Engineer: The binder covers a patch of a plant glutaredoxin made up of helices, strands and connecting loops. It is an antibody Fv.

The target sequence is: MGTDVKLRADSAIDRLVKENKVVAFIKGSRSAPLCGFSQRVVGILENQGVDYESVDVLDEGYNSGLRETLKKYSNWPTFPQIFVNGELLGGFDILSSMQEKGELSSLSKK

The starting Fv is: VH: QVQLQQSGPELVKPGASVKISCKASGYIFIAFFMSWVKQRPGEGPEWIGRIYPLNGDTSSTGKFKDKATLTADKSSNTAYIHLSSLTSEDSAVYFCARDSPTHGFTYWGQGTTLTVSS VL: DIQMTQSPASLSASVGEAVTITCRLSENVGKALAWYQQKQGKSPQLLVYRASNLREGVPSRFSGSGSGTQFSLKINSLQPEDFGTYYCQHISRTPLTFGGGTKLEIK

What holds them together?

Analyst: All structures and binding outcomes here are computed, not measured. H: and L: mark the binder's heavy and light chains, target residues have no prefix, and numbering is sequential along each chain.

The first two heavy-chain loops cover hydrophobic Leu89, Ile94 and Met98, and join the third around Trp76. H:Arg98 forms a salt bridge with Glu87, while the light chain reaches Asp14, Tyr73 and Asn75.

Engineer: The starting design is the current lead. Is the H:p.Pro101Gln + H:p.Thr102Phe variant going to bind worse?

Analyst: Yes, far worse in the prediction. In CDR-H3, H:Pro101 rests on Trp76, and H:Thr102 on Ser74 and Phe83. The larger replacements may not fit, but the variant has no reliable pose to confirm that.

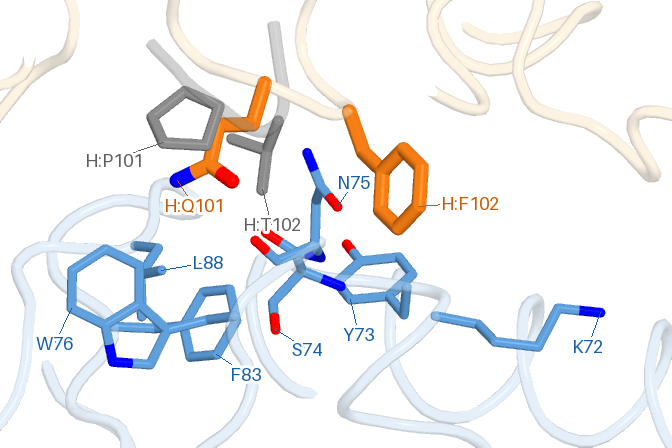
H:p.Pro101Gln + H:p.Thr102Phe near Ser74, Trp76 and Phe83, with old side chains gray, new ones orange and target residues blue. Here and below, any dashes link polar atoms that lie close in one sampled model; the text counts only contacts that most of the models share.

Engineer: What consequence does H:p.Thr102Gln + L:p.Arg50Val have?

Analyst: Predicted binding becomes much weaker, and the new contacts are uncertain. L:Arg50, in CDR-L2, lies against Tyr73 and hydrogen-bonds to its backbone. A valine side chain cannot make that bond, and glutamine may crowd Phe83.

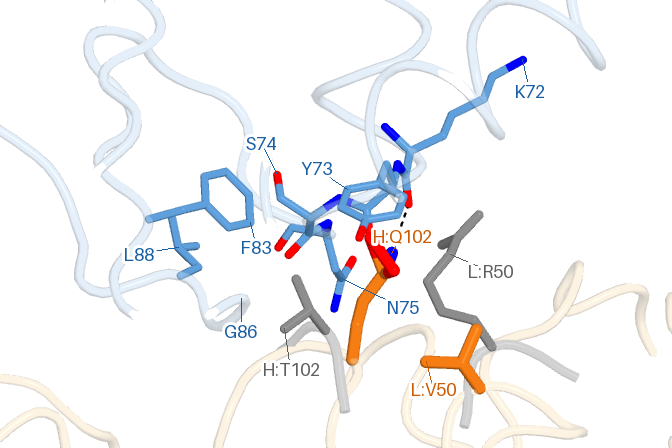
H:p.Thr102Gln + L:p.Arg50Val beside Tyr73, Ser74 and Phe83.

Engineer: Assume H:p.Ile28Val + H:p.Thr102Ala + L:p.Arg50His is introduced. Is binding predicted to drop?

Analyst: Yes, it's predicted to drop sharply. H:Ile28, in CDR-H1, touches Met98. All three swaps shorten side chains that meet the target, so lost reach is plausible, though no dependable structure emerges.

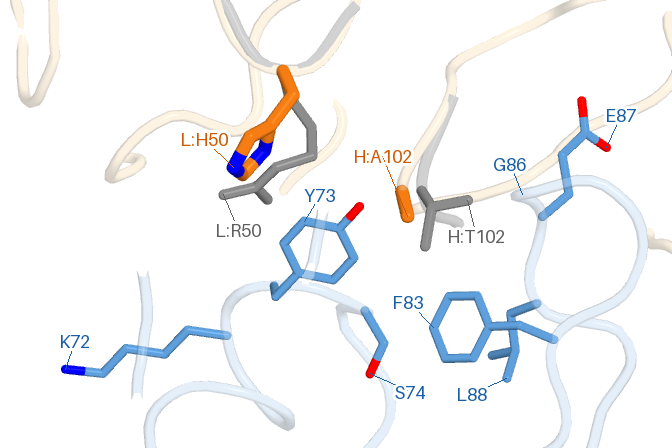
H:p.Thr102Ala + L:p.Arg50His overlaid on the lead's pose, near Tyr73 and Phe83.

Engineer: Will H:p.Ile28Val + H:p.Ser100Asn + L:p.Ser92Asn bind worse?

Analyst: Yes, it is expected to. H:Ser100 only grazes Glu87, as L:Ser92 does Asn75. Valine may cover Met98 less well, but with the variant's placement unresolved, contacts don't explain the loss.

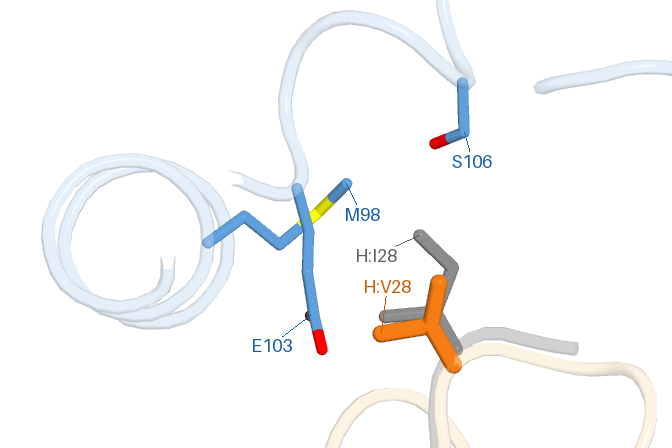
H:p.Ile28Val with Met98, Glu103 and Ser106.

Engineer: What does H:p.Ile28Val + L:p.Arg50Ile do to binding?

Analyst: Modelled binding becomes much weaker, with no trustworthy pose. The original residues contact Met98 and Tyr73. Isoleucine lacks arginine's charge and hydrogen-bond donors, which may matter beside a backbone carbonyl.

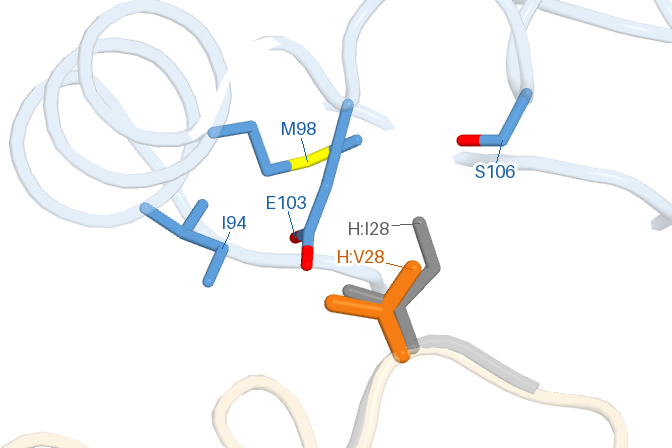
H:p.Ile28Val near Ile94 and Met98.

Engineer: Suppose we introduce H:p.His103Val + L:p.Arg50Trp. Does binding drop?

Analyst: Yes, a large drop is predicted. H:His103 sits against Glu87, and the new contacts cannot be assigned. Tryptophan offers bulk beside Tyr73, but perhaps cannot mimic a flexible, charged arginine.

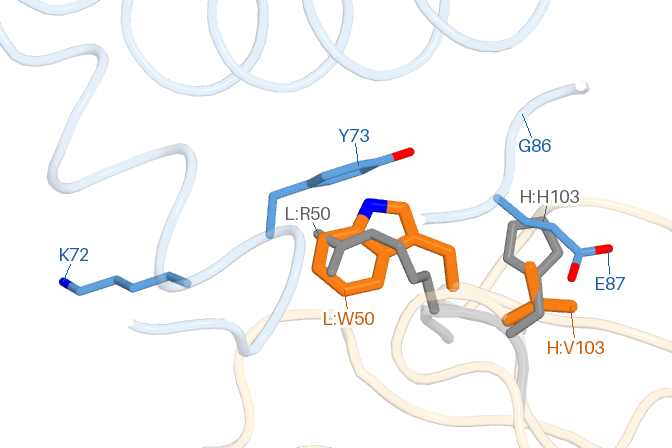
H:p.His103Val + L:p.Arg50Trp with Tyr73 and Glu87.

Engineer: Is H:p.Thr102Glu + L:p.Ser92Arg going to bind worse?

Analyst: Yes, far worse by prediction, and its docking is uncertain. Both swaps replace small, neutral residues with long, charged ones. Glutamate could be unwelcome near hydrophobic Phe83 and acidic Glu87, or arginine could crowd Asn75.

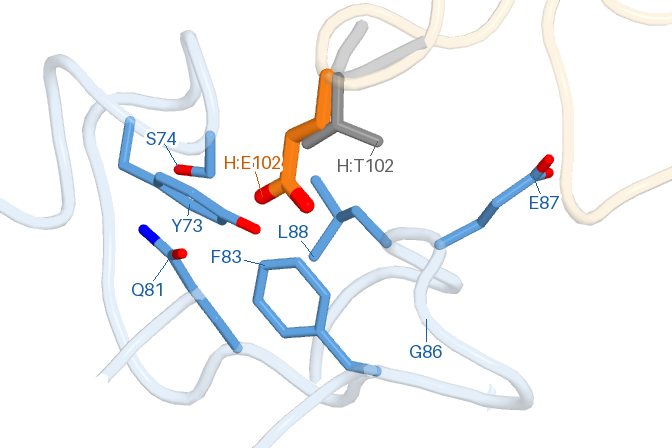
H:p.Thr102Glu overlaid on the lead's pose, near Ser74, Phe83 and Glu87.

Engineer: What follows from H:p.Pro101Leu + H:p.Phe105Leu + L:p.Lys31Arg?

Analyst: Predicted binding is about unchanged, so the starting design stays. H:Leu101 keeps the Trp76 contact, and neither residue at H:105 steadily meets the target. Unlike the lysine, L:Arg31 forms a salt bridge with Asp10. L:Tyr49 also gains a hydrogen bond to Asp14, yet these additions bring no net benefit.

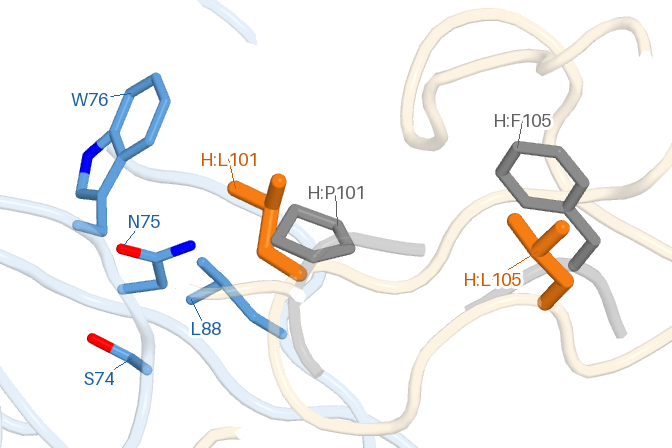
H:p.Pro101Leu + H:p.Phe105Leu with Asn75, Trp76 and Leu88.

Engineer: Assume H:p.Ala31Leu + H:p.Phe32Thr + L:p.Arg50Glu. Is binding predicted to fall?

Analyst: Yes, it's predicted to fall steeply, leaving no clear binding mode. H:Ala31 nestles against Leu89 and Ile94, and H:Phe32 against Glu87. Crowding, the missing ring or the reversed charge beside Tyr73 could each contribute.

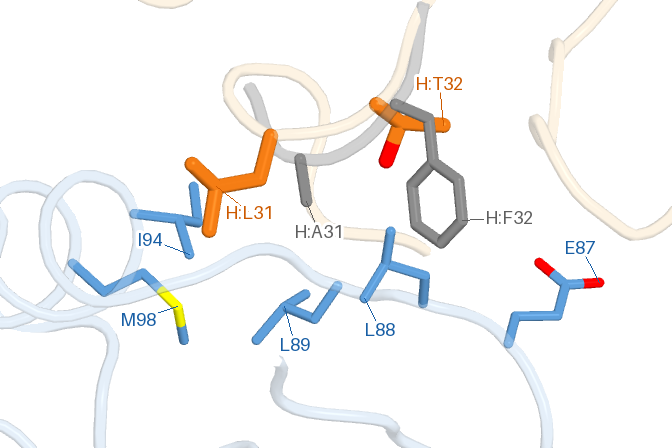
H:p.Ala31Leu + H:p.Phe32Thr overlaid on the lead's pose, with Glu87, Leu89 and Ile94.

Engineer: Will the L:p.Tyr49Phe + L:p.Asn53Thr variant bind worse?

Analyst: No, about equally in the model, and it isn't kept. Framework position L:49 loses its faint contact with Lys18. L:53 gives up a hydrogen bond to Asp14 and merely brushes Lys18, suggesting that this bond contributes little.

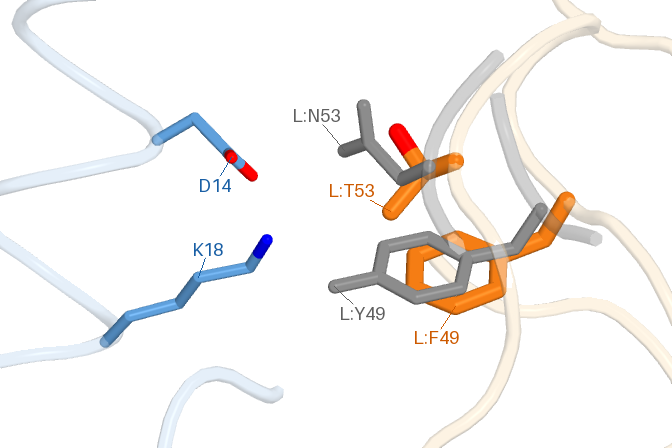
L:p.Tyr49Phe + L:p.Asn53Thr beside Asp14 and Lys18.

Engineer: What consequence does H:p.His103Ile + H:p.Thr106Asn have?

Analyst: Predicted binding becomes stronger, making this the current lead. H:Ile103 lies against Glu87 as histidine does, while H:Asn106 hydrogen-bonds to this residue, which threonine hardly reaches. The longer amide plausibly suits the carboxylate, although the round doesn't separate the swaps. Elsewhere, H:Ile28 gains contact with Leu89, H:Thr102 with Tyr73, and the H:Pro101 backbone bonds to Asn75.

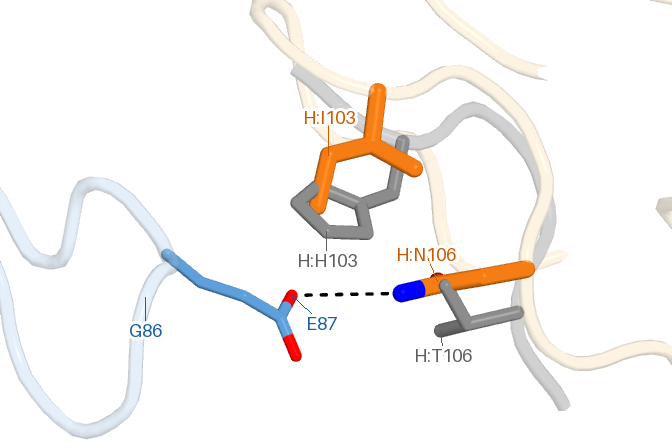
H:p.His103Ile + H:p.Thr106Asn beside Gly86 and Glu87.

Engineer: Add H:p.Phe32Tyr + L:p.Arg50Lys + L:p.Ile91Tyr to that lead. Does binding drop?

Analyst: Yes, it's predicted to drop greatly. In the current lead, L:Arg50 also forms a salt bridge with Asp10 and bonds to the Lys72 backbone. Lysine keeps only the Tyr73 contacts, suggesting that charge alone cannot replace arginine's branched group of donors. H:Tyr32 adds a hydrogen bond to Glu87 and L:Tyr91 retains the backbone bond to Asn75, but the previous round's indirect gains disappear.

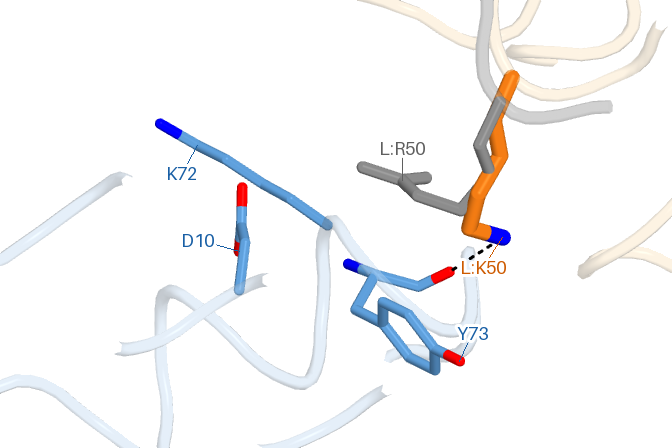
L:p.Arg50Lys with Asp10, Lys72 and Tyr73.

Engineer: Is H:p.Ala31Asn + H:p.Leu54Trp + L:p.Tyr49Arg going to bind worse?

Analyst: Yes, it is expected to bind far worse, and cannot be placed reliably. H:Ala31 and H:Leu54 both touch Ile94, where larger residues may not fit. L:Tyr49 hydrogen-bonds to Lys18 in this lead, and arginine could repel that lysine.

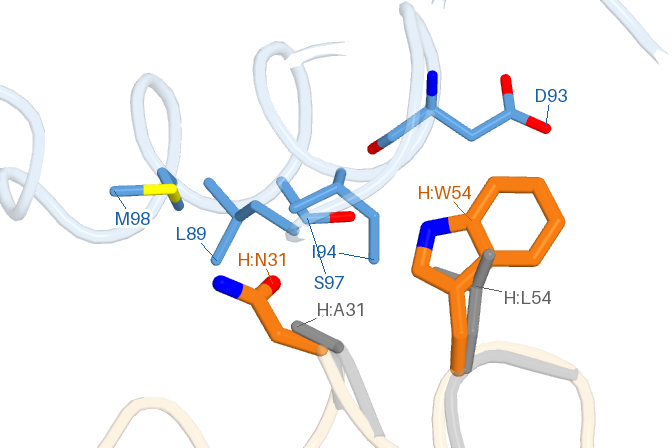
H:p.Ala31Asn + H:p.Leu54Trp overlaid on the lead's pose, near Leu89, Asp93 and Ile94.

Engineer: How does H:p.Ala31Lys + H:p.Phe32Tyr + H:p.Tyr52Glu affect binding?

Analyst: Computed binding becomes much weaker, with the geometry unresolved. H:Ala31 faces Leu89 and Ile94, and H:Tyr52 leans on Trp76. Charges probably suit these nonpolar surfaces poorly, since burying a charge strips away its water.

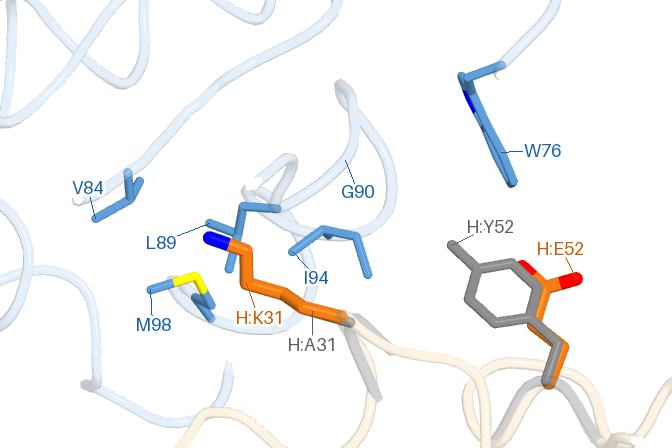
H:p.Ala31Lys + H:p.Tyr52Glu overlaid on the lead's pose, with Trp76, Leu89 and Ile94.

Engineer: Assume H:p.Ile30Leu + H:p.Pro101Ser + L:p.Tyr49Arg. Is a drop predicted?

Analyst: Yes, binding is predicted to drop. H:Leu30 only skims Ile94, where isoleucine packs. L:Arg49 pairs with Asp14 but brings positive charge close to Lys18. H:Ser101 trades proline's Asn75 and Trp76 contacts for a hydrogen bond to the Ser74 backbone. Despite some gains elsewhere, H:Thr102 loses its bonds to Ser74, and L:Arg50 its bond to Lys72.

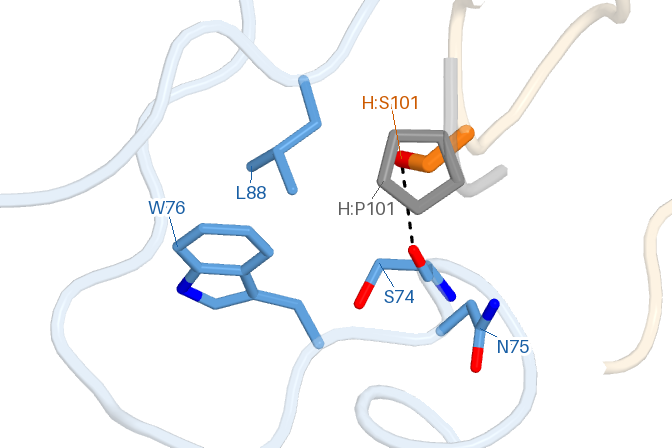
H:p.Pro101Ser beside Ser74, Asn75 and Trp76.

Engineer: Will H:p.Pro101Ser + L:p.Asn53Phe + L:p.Ser92Ala bind worse?

Analyst: No, better in the prediction, and all three swaps join the current lead. Where L:Asn53 scarcely meets Asp14, phenylalanine spreads over helical Asp10, Ser11 and Asp14. H:Ser101 again bonds to the Ser74 backbone, L:92 stays marginal at Asn75, and L:Arg50 loses its Tyr73 backbone bond. The ring's broader packing may explain the gain, but it isn't tested alone.

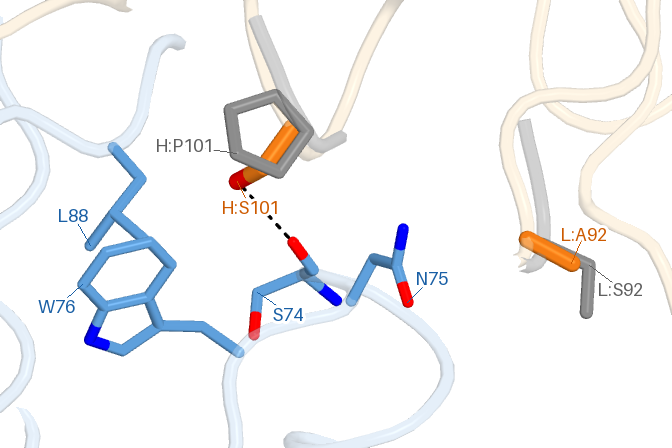
H:p.Pro101Ser + L:p.Ser92Ala with Ser74, Asn75 and Trp76.

Engineer: What consequence does H:p.Ile30Trp + H:p.Asn106His + L:p.Ile91Gln have?

Analyst: Predicted binding becomes much weaker, with no credible arrangement to inspect. Tryptophan may be too large for isoleucine's place against Ile94, and histidine may disrupt the bond to Glu87. L:Ile91 binds Asn75 through its backbone, so that swap's role is unclear.

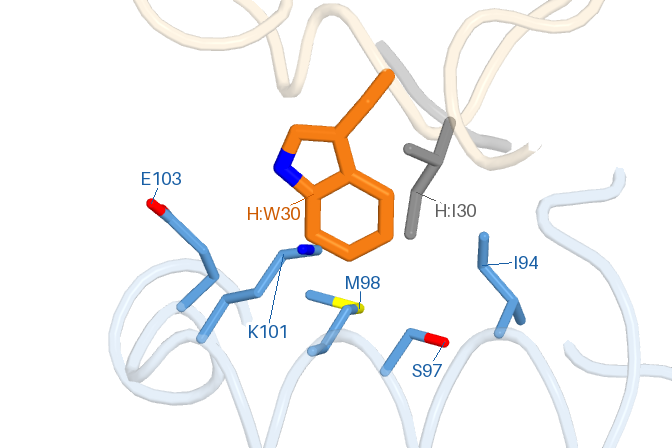
H:p.Ile30Trp near Ile94, Ser97 and Met98.

Engineer: Suppose H:p.Ile28Tyr + H:p.Leu54Asn + L:p.Lys31Arg is introduced. Does binding drop?

Analyst: No, it's predicted to rise, and the swaps are kept. H:Tyr28 gives up Leu89 but keeps Met98, extends over Ile94, Ser97 and Glu103, and hydrogen-bonds to Ser97's side chain and backbone. A ring tipped with a hydroxyl seems suited to this partly polar surface. H:Asn54 retains the Ile94 contact and adds a bond to Asp93, while L:Arg31 again pairs with Asp10. H:Ser100 gains a bond to Glu87 as H:Thr102 loses one to Ser74. No single swap can take the credit.

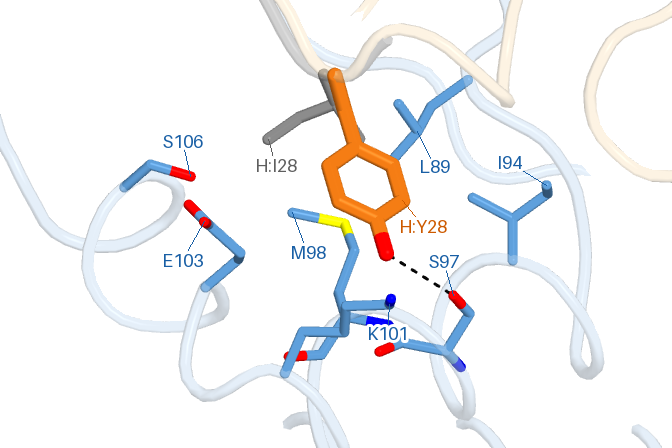
H:p.Ile28Tyr with Ile94, Ser97, Met98 and Glu103.

Engineer: Which design is best overall?

Analyst: This last one, which is predicted to bind far better than the start. It carries H:p.Ile28Tyr + H:p.Leu54Asn + H:p.Pro101Ser + H:p.His103Ile + H:p.Thr106Asn + L:p.Lys31Arg + L:p.Asn53Phe + L:p.Ser92Ala.

Its sequence is: VH: QVQLQQSGPELVKPGASVKISCKASGYYFIAFFMSWVKQRPGEGPEWIGRIYPNNGDTSSTGKFKDKATLTADKSSNTAYIHLSSLTSEDSAVYFCARDSSTIGFNYWGQGTTLTVSS VL: DIQMTQSPASLSASVGEAVTITCRLSENVGRALAWYQQKQGKSPQLLVYRASFLREGVPSRFSGSGSGTQFSLKINSLQPEDFGTYYCQHIARTPLTFGGGTKLEIK

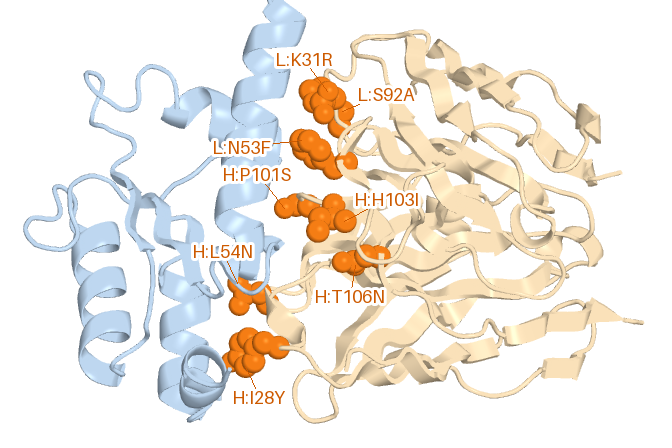
The whole final complex, with the target pale blue, the binder pale orange and side chains that differ from the start as orange spheres.

Engineer: What does this target want from a binder?

Analyst: The predictions favor hydrogen-bond donors and positive charges facing its acidic residues: H:Arg98, H:Ser100 and H:Asn106 at Glu87, H:Asn54 at Asp93, and L:Arg31 and L:Arg50 at Asp10. They also favor aromatic rings on the helices, at H:Tyr28 and L:Phe53, while H:Phe33 and H:Tyr52 remain against Trp76. H:101 is more permissive, accommodating proline, leucine or serine depending on the accompanying swaps.

Because swaps come in groups, rules for single positions are inferences. Still, every variant replacing L:Arg50, H:Thr102, H:Ala31, H:Phe32 or H:Ile30 is predicted to bind worse. That favors keeping arginine by Tyr73, threonine by Ser74, phenylalanine by Glu87, and alanine and isoleucine on the hydrophobic patch around Ile94. It also argues against charges facing that patch or Trp76, and against a positive residue beside Lys18.